Design review of a minibinder against ribosomal protein bS6

Target, small ribosomal subunit protein bS6 from Planctomycetota: MRQHFYEGMFLVDSGKFATDADAVTNDIMSVLAKAGATVVAHRPWQDGKLAYEIQGMKKGLHYIVCFTMRGAGMKTLIRQCQLNETIIRQMFIVHSQQIFDATVGAITGAVTSPPESQSNERPERGRNDRRRDEMPVDDDE

Starting binder, 82 residues: GGYNIYESLSPEQRRKFYAKLFDVLNAIKEGKATRSTLREGALAILKDFAKNYSDEEKEKFVDEVVEKLIFFPGFEVEDDDQ

Structure prediction before any mutation:
Amino acid sequence: MRQHFYEGMFLVDSGKFATDADAVTNDIMSVLAKAGATVVAHRPWQDGKLAYEIQGMKKGLHYIVCFTMRGAGMKTLIRQCQLNETIIRQMFIVHSQQIFDATVGAITGAVTSPPESQSNERPERGRNDRRRDEMPVDDDE
Amino acid sequence: GGYNIYESLSPEQRRKFYAKLFDVLNAIKEGKATRSTLREGALAILKDFAKNYSDEEKEKFVDEVVEKLIFFPGFEVEDDDQ
Repeated sequence: MRQHFYEGMFLVDSGKFATDADAVTNDIMSVLAKAGATVVAHRPWQDGKLAYEIQGMKKGLHYIVCFTMRGAGMKTLIRQCQLNETIIRQMFIVHSQQIFDATVGAITGAVTSPPESQSNERPERGRNDRRRDEMPVDDDE
Repeated sequence: GGYNIYESLSPEQRRKFYAKLFDVLNAIKEGKATRSTLREGALAILKDFAKNYSDEEKEKFVDEVVEKLIFFPGFEVEDDDQ
């Protein structure tokens, strides 16, 4: 089974997304699922003025999805997008694995919350010493 | 790998490039632009992002992206024989 790495750019109505972001997101995930895609990362990206009015809309939200899928699923994906009234336009791009991994990292890295072992809150705990002091070599070196 | 424009762009630069393509492809669908407009818009983006490449390399990259890498209704890539 030959899988390919794709990025999808979806144009959706800004007002619909502002009213119910989960419904819009679920519609996008639904067309991808119908095409046999496995979604790896997704996020809204940019809400902005369109260069040309499309179907009466002067602004739109670009929604980005990174997914894997068999190439044969692409025709189904495009047709399902065309049938879904939430998705106004769509474009997909095939990536190498290297580019896909970098794209996924950029989409997800801005929201990663590292498990800050102590900062759940920090600090005040009572010691006056700081950590920077900790251990950087400031121990016995 | 080797240096090519596709791999040399950052993820955000690639996304801005794709968004420009998307914008012009939609204008073509509305009857307000042509394929030469698509190429010109893509090259304009690359002048800012890939200045170390020749114009010929940029043109070839745009052609490859448009014809082989994107899927847009009316601009379909051939099946995965590629």

The site spanned the target's sheet and neighbouring helices. The binder's first helix lay across it, with F22 against target M9, L11, H62 and R89 to M91, and Y18 against target M91 and I93. R15 formed a salt bridge with target E7, while Y6, P11 and R14 met the target helix bearing I99, A102 and A106. From a binder loop, F71 touched target I78 and F92 and made a backbone hydrogen bond with the latter.

All structures and effects on binding here are a prediction model's reasonable guesses, and none was measured. Each mutant was built on and compared with the template, the best design so far, initially the starting binder. Residues belong to the binder unless marked as the target's.

R14F+L69F was expected to hurt binding. F14 traded the arginine's contact with target I99 for target I93 and H95. F69 settled against target I93 and V94, bonding to the V94 backbone, and Y18 gained hydrogen bonds to the target's backbone. These apparent gains leave the setback unexplained.

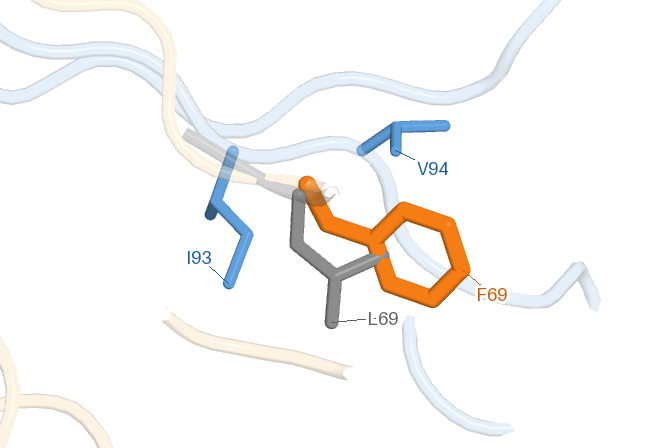
L69F near target I93 and V94, with the old side chain gray, the new one orange and target residues blue. In every panel, a dashed line is a polar contact in that particular model; the description keeps to bonds found in a majority of the models.

K16M+K32D was expected to make little difference. Methionine leaned on target W45 as lysine had, suggesting that this contact needed no positive charge. Position 32 had no lasting contact with the target in either form, and the template stayed.

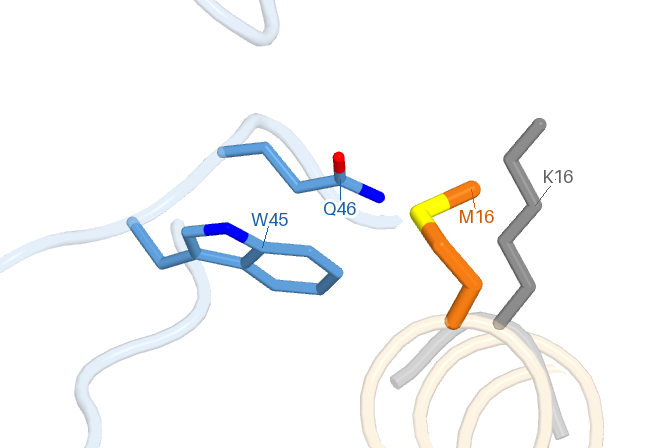
K16M near target W45 and Q46, with the old binder laid onto the new pose.

For R14I+I70M+D80F, the expected effect was to hurt binding. I14 kept the contact with target I99, but M70 and F80 lost even the faint contacts of their predecessors, and the binder shifted. The added hydrophobic groups in the loop evidently found nothing to rest on.

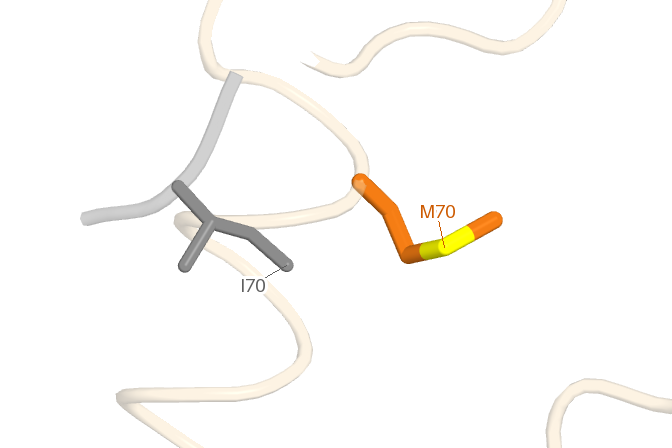
I70M, with the old binder laid onto the new pose and no target residue close enough to draw.

E7L+Y18L+K29P was expected to hurt badly. L7 reached target I99, but R14 lost it. In the first helix, L18 retained target I93 and let go of target M91, perhaps because leucine lacks the reach of a tyrosine ring. P29 only grazed target Y52, from which A27 withdrew.

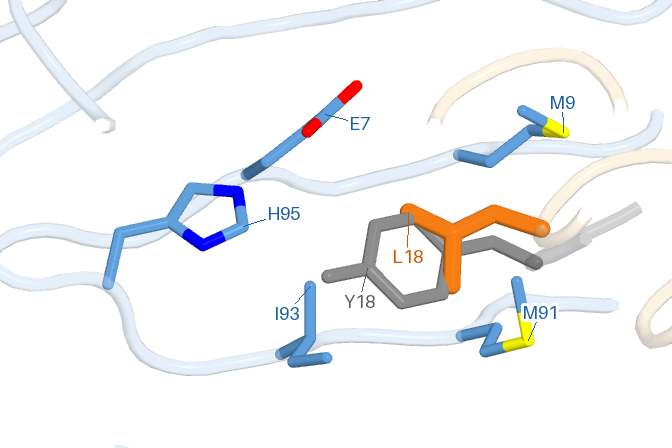
Y18L among target E7, M9, M91, I93 and H95.

A large loss was also expected from L25Y+F71H. Y25 made fuller contact with target M91, but H71 gave up target I78 and F92, backbone bond included. The binder moved, and P11 and R14 lost contacts with target A102 and I99. A smaller, more polar ring probably suited the hydrophobic surface at position 71 poorly.

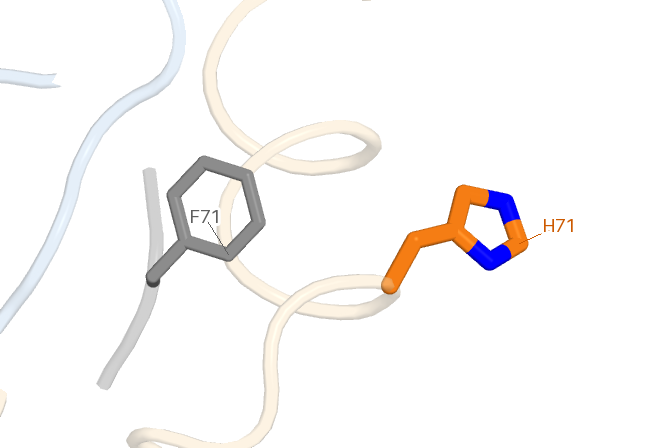
F71H, with the old binder laid onto the new pose and no target residue within drawing range.

E12M+F22I+P73R was expected to hurt severely. No reliable placement of the binder emerged, so new contacts could not be read. E12 and P73 had only brushed the target, whereas F22 had covered a broad patch of its sheet. Losing that ring was the likeliest cause, though it was not tested alone.

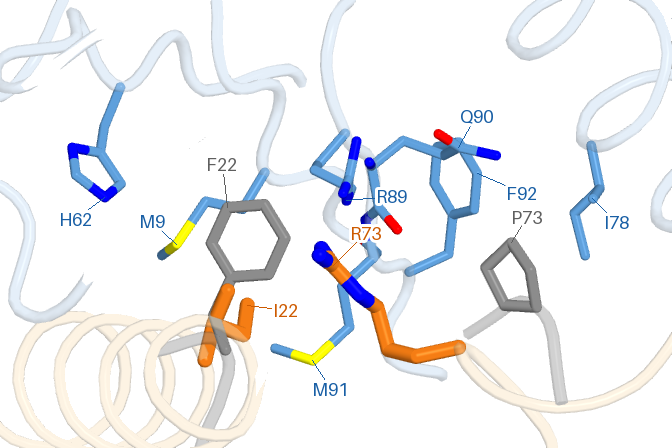
F22I+P73R laid onto the earlier pose, near target M9, H62, I78 and R89 to F92.

E7W+F22Y+F71L was likewise expected to hurt greatly, and its position on the target was uncertain. Tyrosine preserved the ring at 22 but added a hydroxyl, which can be costly to bury without a partner. With the F71 ring removed and a bulky tryptophan added too, no single replacement could be blamed.

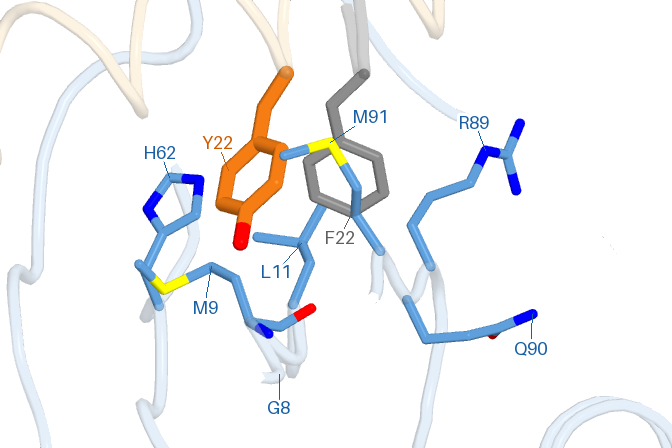
F22Y near target M9, L11, H62 and R89 to M91.

With E7R+E12A+R15L, expected binding stayed about level. L15 gave up the salt bridge to target E7 and the contact with target I64, kept target W45, and reached target T103 and I107. R7 and A12 made no lasting contacts, and the binder shifted. Hydrophobic contact may have compensated for the lost charge pair, but the template was retained.

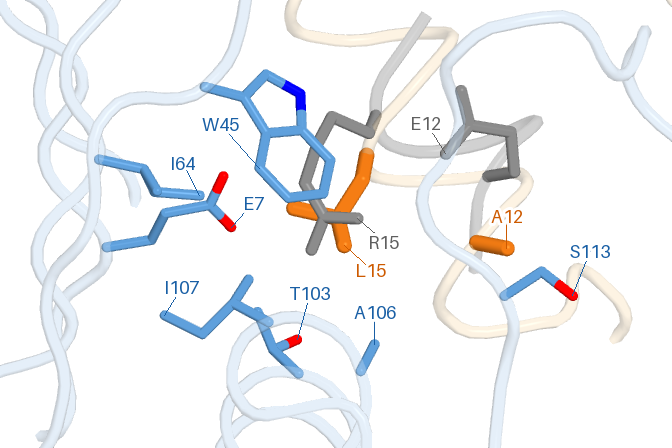
R15L+E12A near target E7, W45, I64, T103 and I107, with the old binder laid onto the new pose.

R15I+K68N was expected to help. I15 also dropped the salt bridge, but held both target W45 and I64 and added target T103, a largely nonpolar setting that plausibly suited isoleucine. At the end of the third helix, N68 rested on target V94 and formed a backbone hydrogen bond with it, where lysine had hardly made contact. Elsewhere, E12 reached target A106, and D23 met target G48 and bonded to the backbone of target K49. The two replacements could not be credited separately, and both entered the new template.

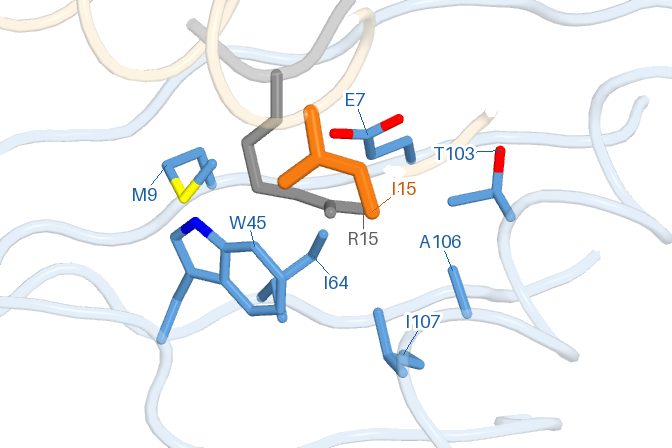
R15I among target E7, M9, W45, I64, T103 and I107.

K51E+P73N was expected to hurt markedly. Position 51 stayed clear of the target. N73 exchanged proline's contact with target R89 for hydrogen bonds to target Q82 and Q90, but the binder shifted, and Y6, P11 and E12 lost their contacts with the target helix. Proline's rigidity may have helped hold the loop in a useful shape.

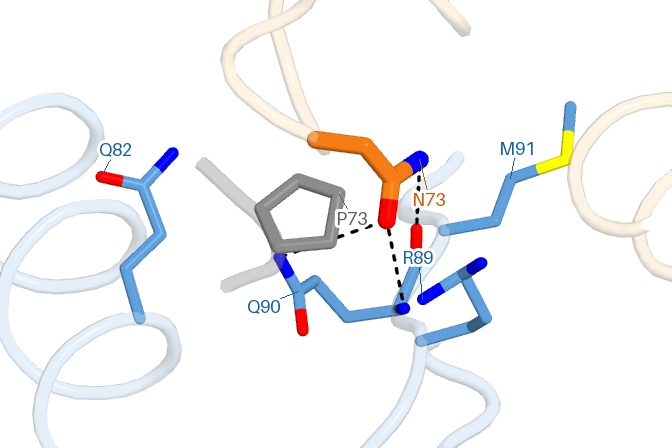
P73N near target Q82, R89, Q90 and M91.

Y18M+F71N was expected to hurt binding heavily. M18 still touched target M91 and I93, but N71 lost target I78, Q90 and F92. The binder moved, taking D23 away from target G48 and K49. As with histidine, a polar side chain at 71 seemed unable to secure the loop.

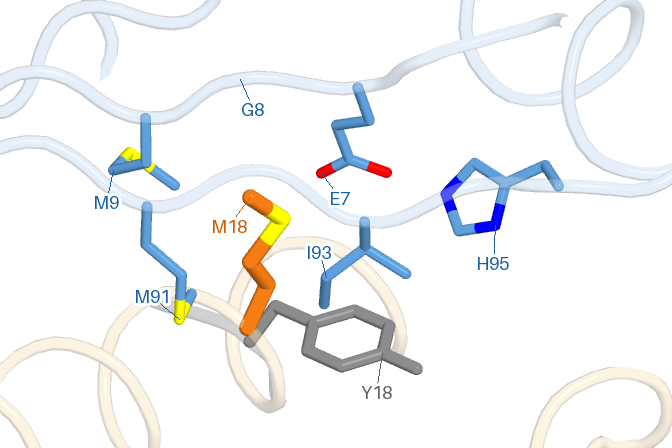
Y18M near target E7, M9, M91, I93 and H95.

The expectation for Y18W+F22A+L69Y was a severe loss, with no trustworthy bound arrangement. Alanine could hardly have filled the space of F22 against the target's sheet. Positions 18 and 69 had both touched target M91, and enlarging them may have added crowding.

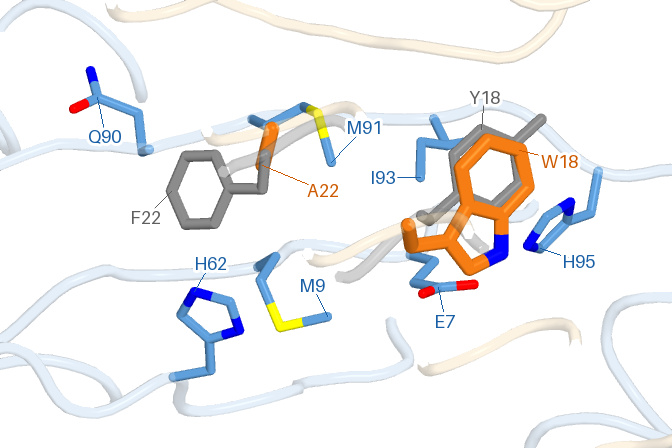
F22A+Y18W laid onto the earlier pose, near target M9, H62, M91, I93 and H95.

F22Y+D23E+L69P was expected to hurt badly, again without a dependable placement. Besides adding a hydroxyl at 22, it lengthened D23, which had hydrogen-bonded to target H62 and the backbone of target K49. Proline also constrained the loop backbone at 69. Any of these could have contributed, although both mutants carrying F22Y had fared this way.

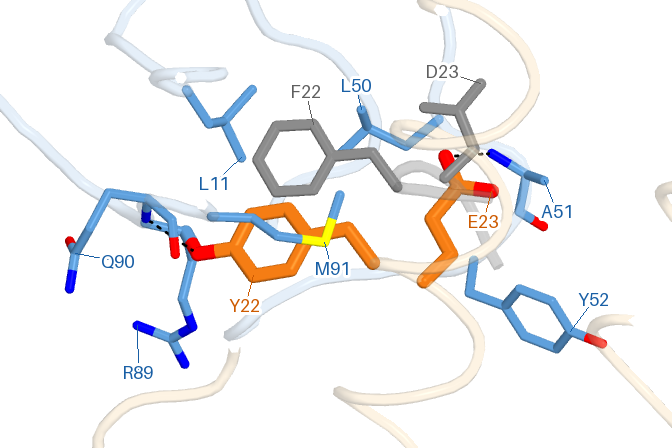
F22Y+D23E near target L11, A51, Y52 and R89 to M91.

I70Q+F71L was expected to hurt. Q70 kept the backbone bond to target F92 and the contacts with target M74 and V94, and extended to target Y6 and the F92 residue itself. L71, however, merely grazed target I78 and lost its own bond to target F92. Hydrophobic character alone was apparently insufficient at 71.

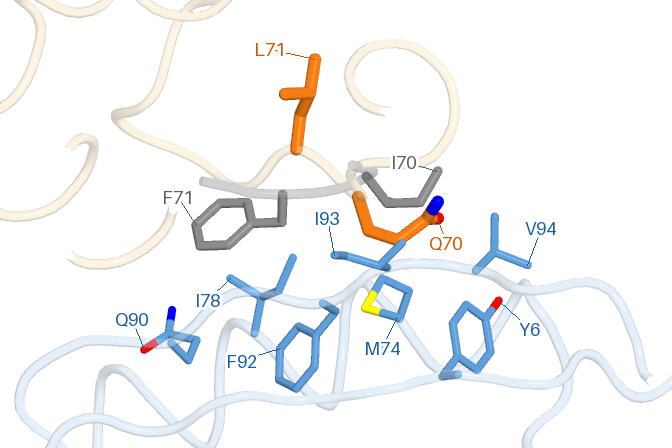
I70Q+F71L near target Y6, M74, I78, Q90, F92 and V94.

A27D+F71L, too, was expected to hurt binding. D27 gained a hydrogen bond to the backbone of target A51, but L71 again scarcely reached target I78. The binder shifted, and Y18 lost target M91. The same loss of contacts beside a different partner strengthened the case against leucine at 71.

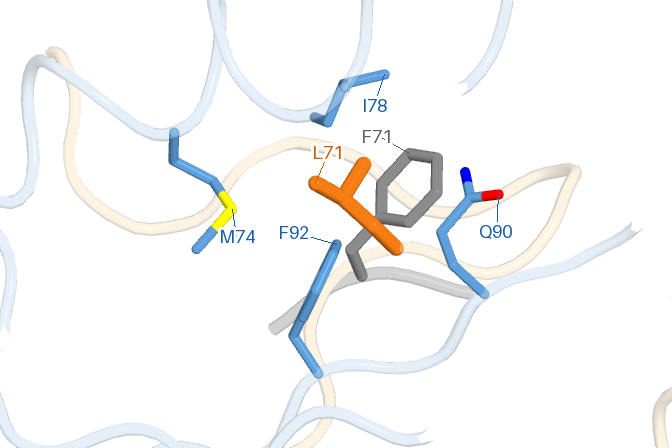
F71L near target M74, I78, Q90 and F92.

N68L+F71D was expected to hurt severely, and the binder could not be placed with confidence. Both replaced residues had made backbone bonds with the target, at its V94 and F92. Aspartate also put a charge where a ring had lain against target I78, probably the more disruptive change.

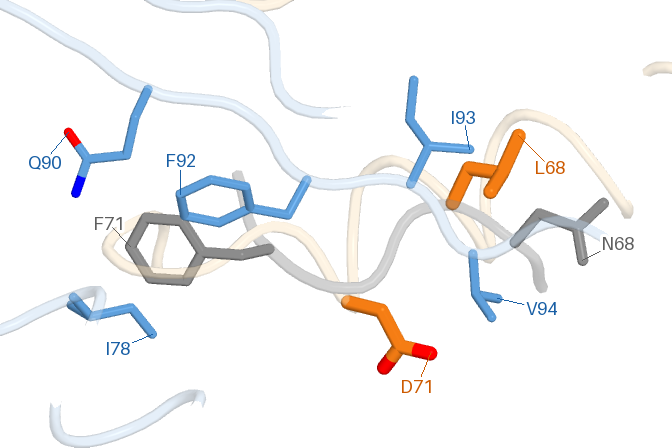
F71D+N68L laid onto the earlier pose, near target I78, Q90, F92, I93 and V94.

L69V+I70M+F72A was expected to help. M70 kept the backbone bond to target F92 and spread across target Y6, M74, F92 and V94, a hydrophobic patch suited to a long, flexible side chain. V69 eased away from target M91, while A72 settled onto it. F71 stopped packing against target F92 but kept its backbone bond. The smaller neighbours may have let the loop seat better. I70M had earlier made no lasting contact, in a different background, so the gain could only be assigned to the combination, which became the template.

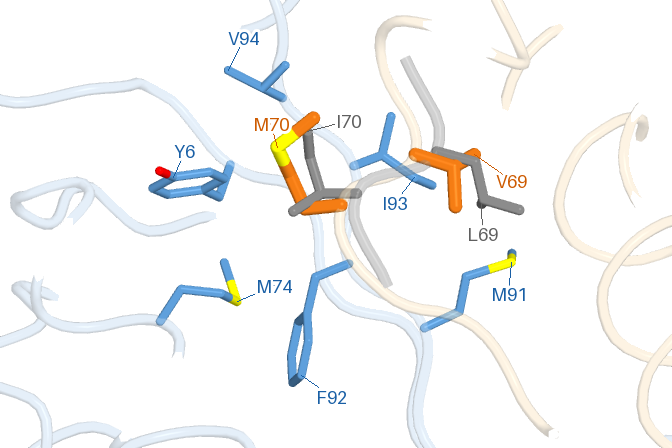
I70M+L69V near target Y6, M74 and M91 to V94.

K58R+V69L+F71K was expected to hurt. R58 remained away from the target, and L69 only brushed target M91. K71 lost all of phenylalanine's contacts, and as the binder shifted, the hydrogen bonds from N68 to target V94 and from D23 to target K49 disappeared. Lysine's charged tip presumably fitted this surface poorly, and the template stood.

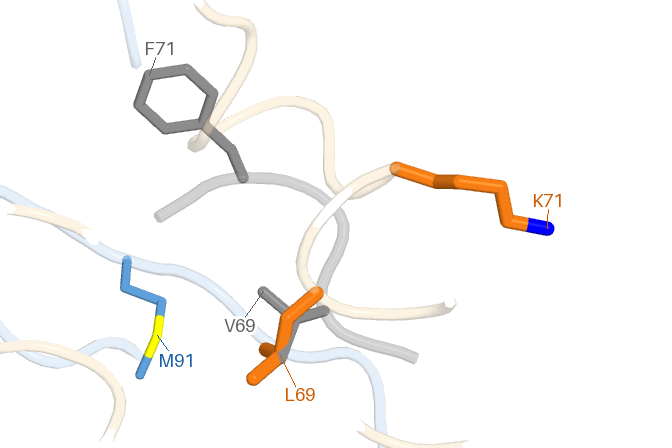
F71K+V69L near target M91, with the old binder laid onto the new pose.

The best design overall carried R15I+K68N+L69V+I70M+F72A. It had a confidently predicted interface and was expected to bind better than the starting binder.

Final binder: GGYNIYESLSPEQRIKFYAKLFDVLNAIKEGKATRSTLREGALAILKDFAKNYSDEEKEKFVDEVVENVMFAPGFEVEDDDQ

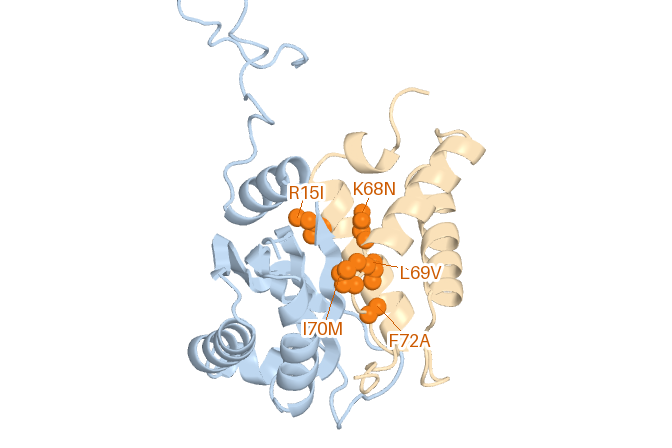
The final complex, with the target pale blue, the binder pale orange and side chains that differ from the start as orange spheres.

The predictions favored two phenylalanine anchors: F22 on the target's sheet around M9, L11, H62 and M91, and F71 beside target I78 and Q90. Every mutant altering either was expected to hurt, even with tyrosine at 22 or leucine at 71, although other replacements always came along. On similar but thinner evidence, the predictions favored keeping Y18 over target M91 and I93, R14 against target I99, and P73 beside target R89.

Around those anchors, they favored a branched hydrophobic residue at 15, facing target W45, I64 and T103, where the salt bridge appeared dispensable. In the loop they favored a long side chain at 70, methionine in the best design, with valine at 69 and alanine at 72. The favored pose also had backbone bonds from N68, M70 and F71 to target V94 and F92, and D23 bonded to target K49 and H62. The predictions argued against polar or charged residues at 71, against resizing the ring at 22, and against accepting new hydrogen bonds at the cost of existing packing.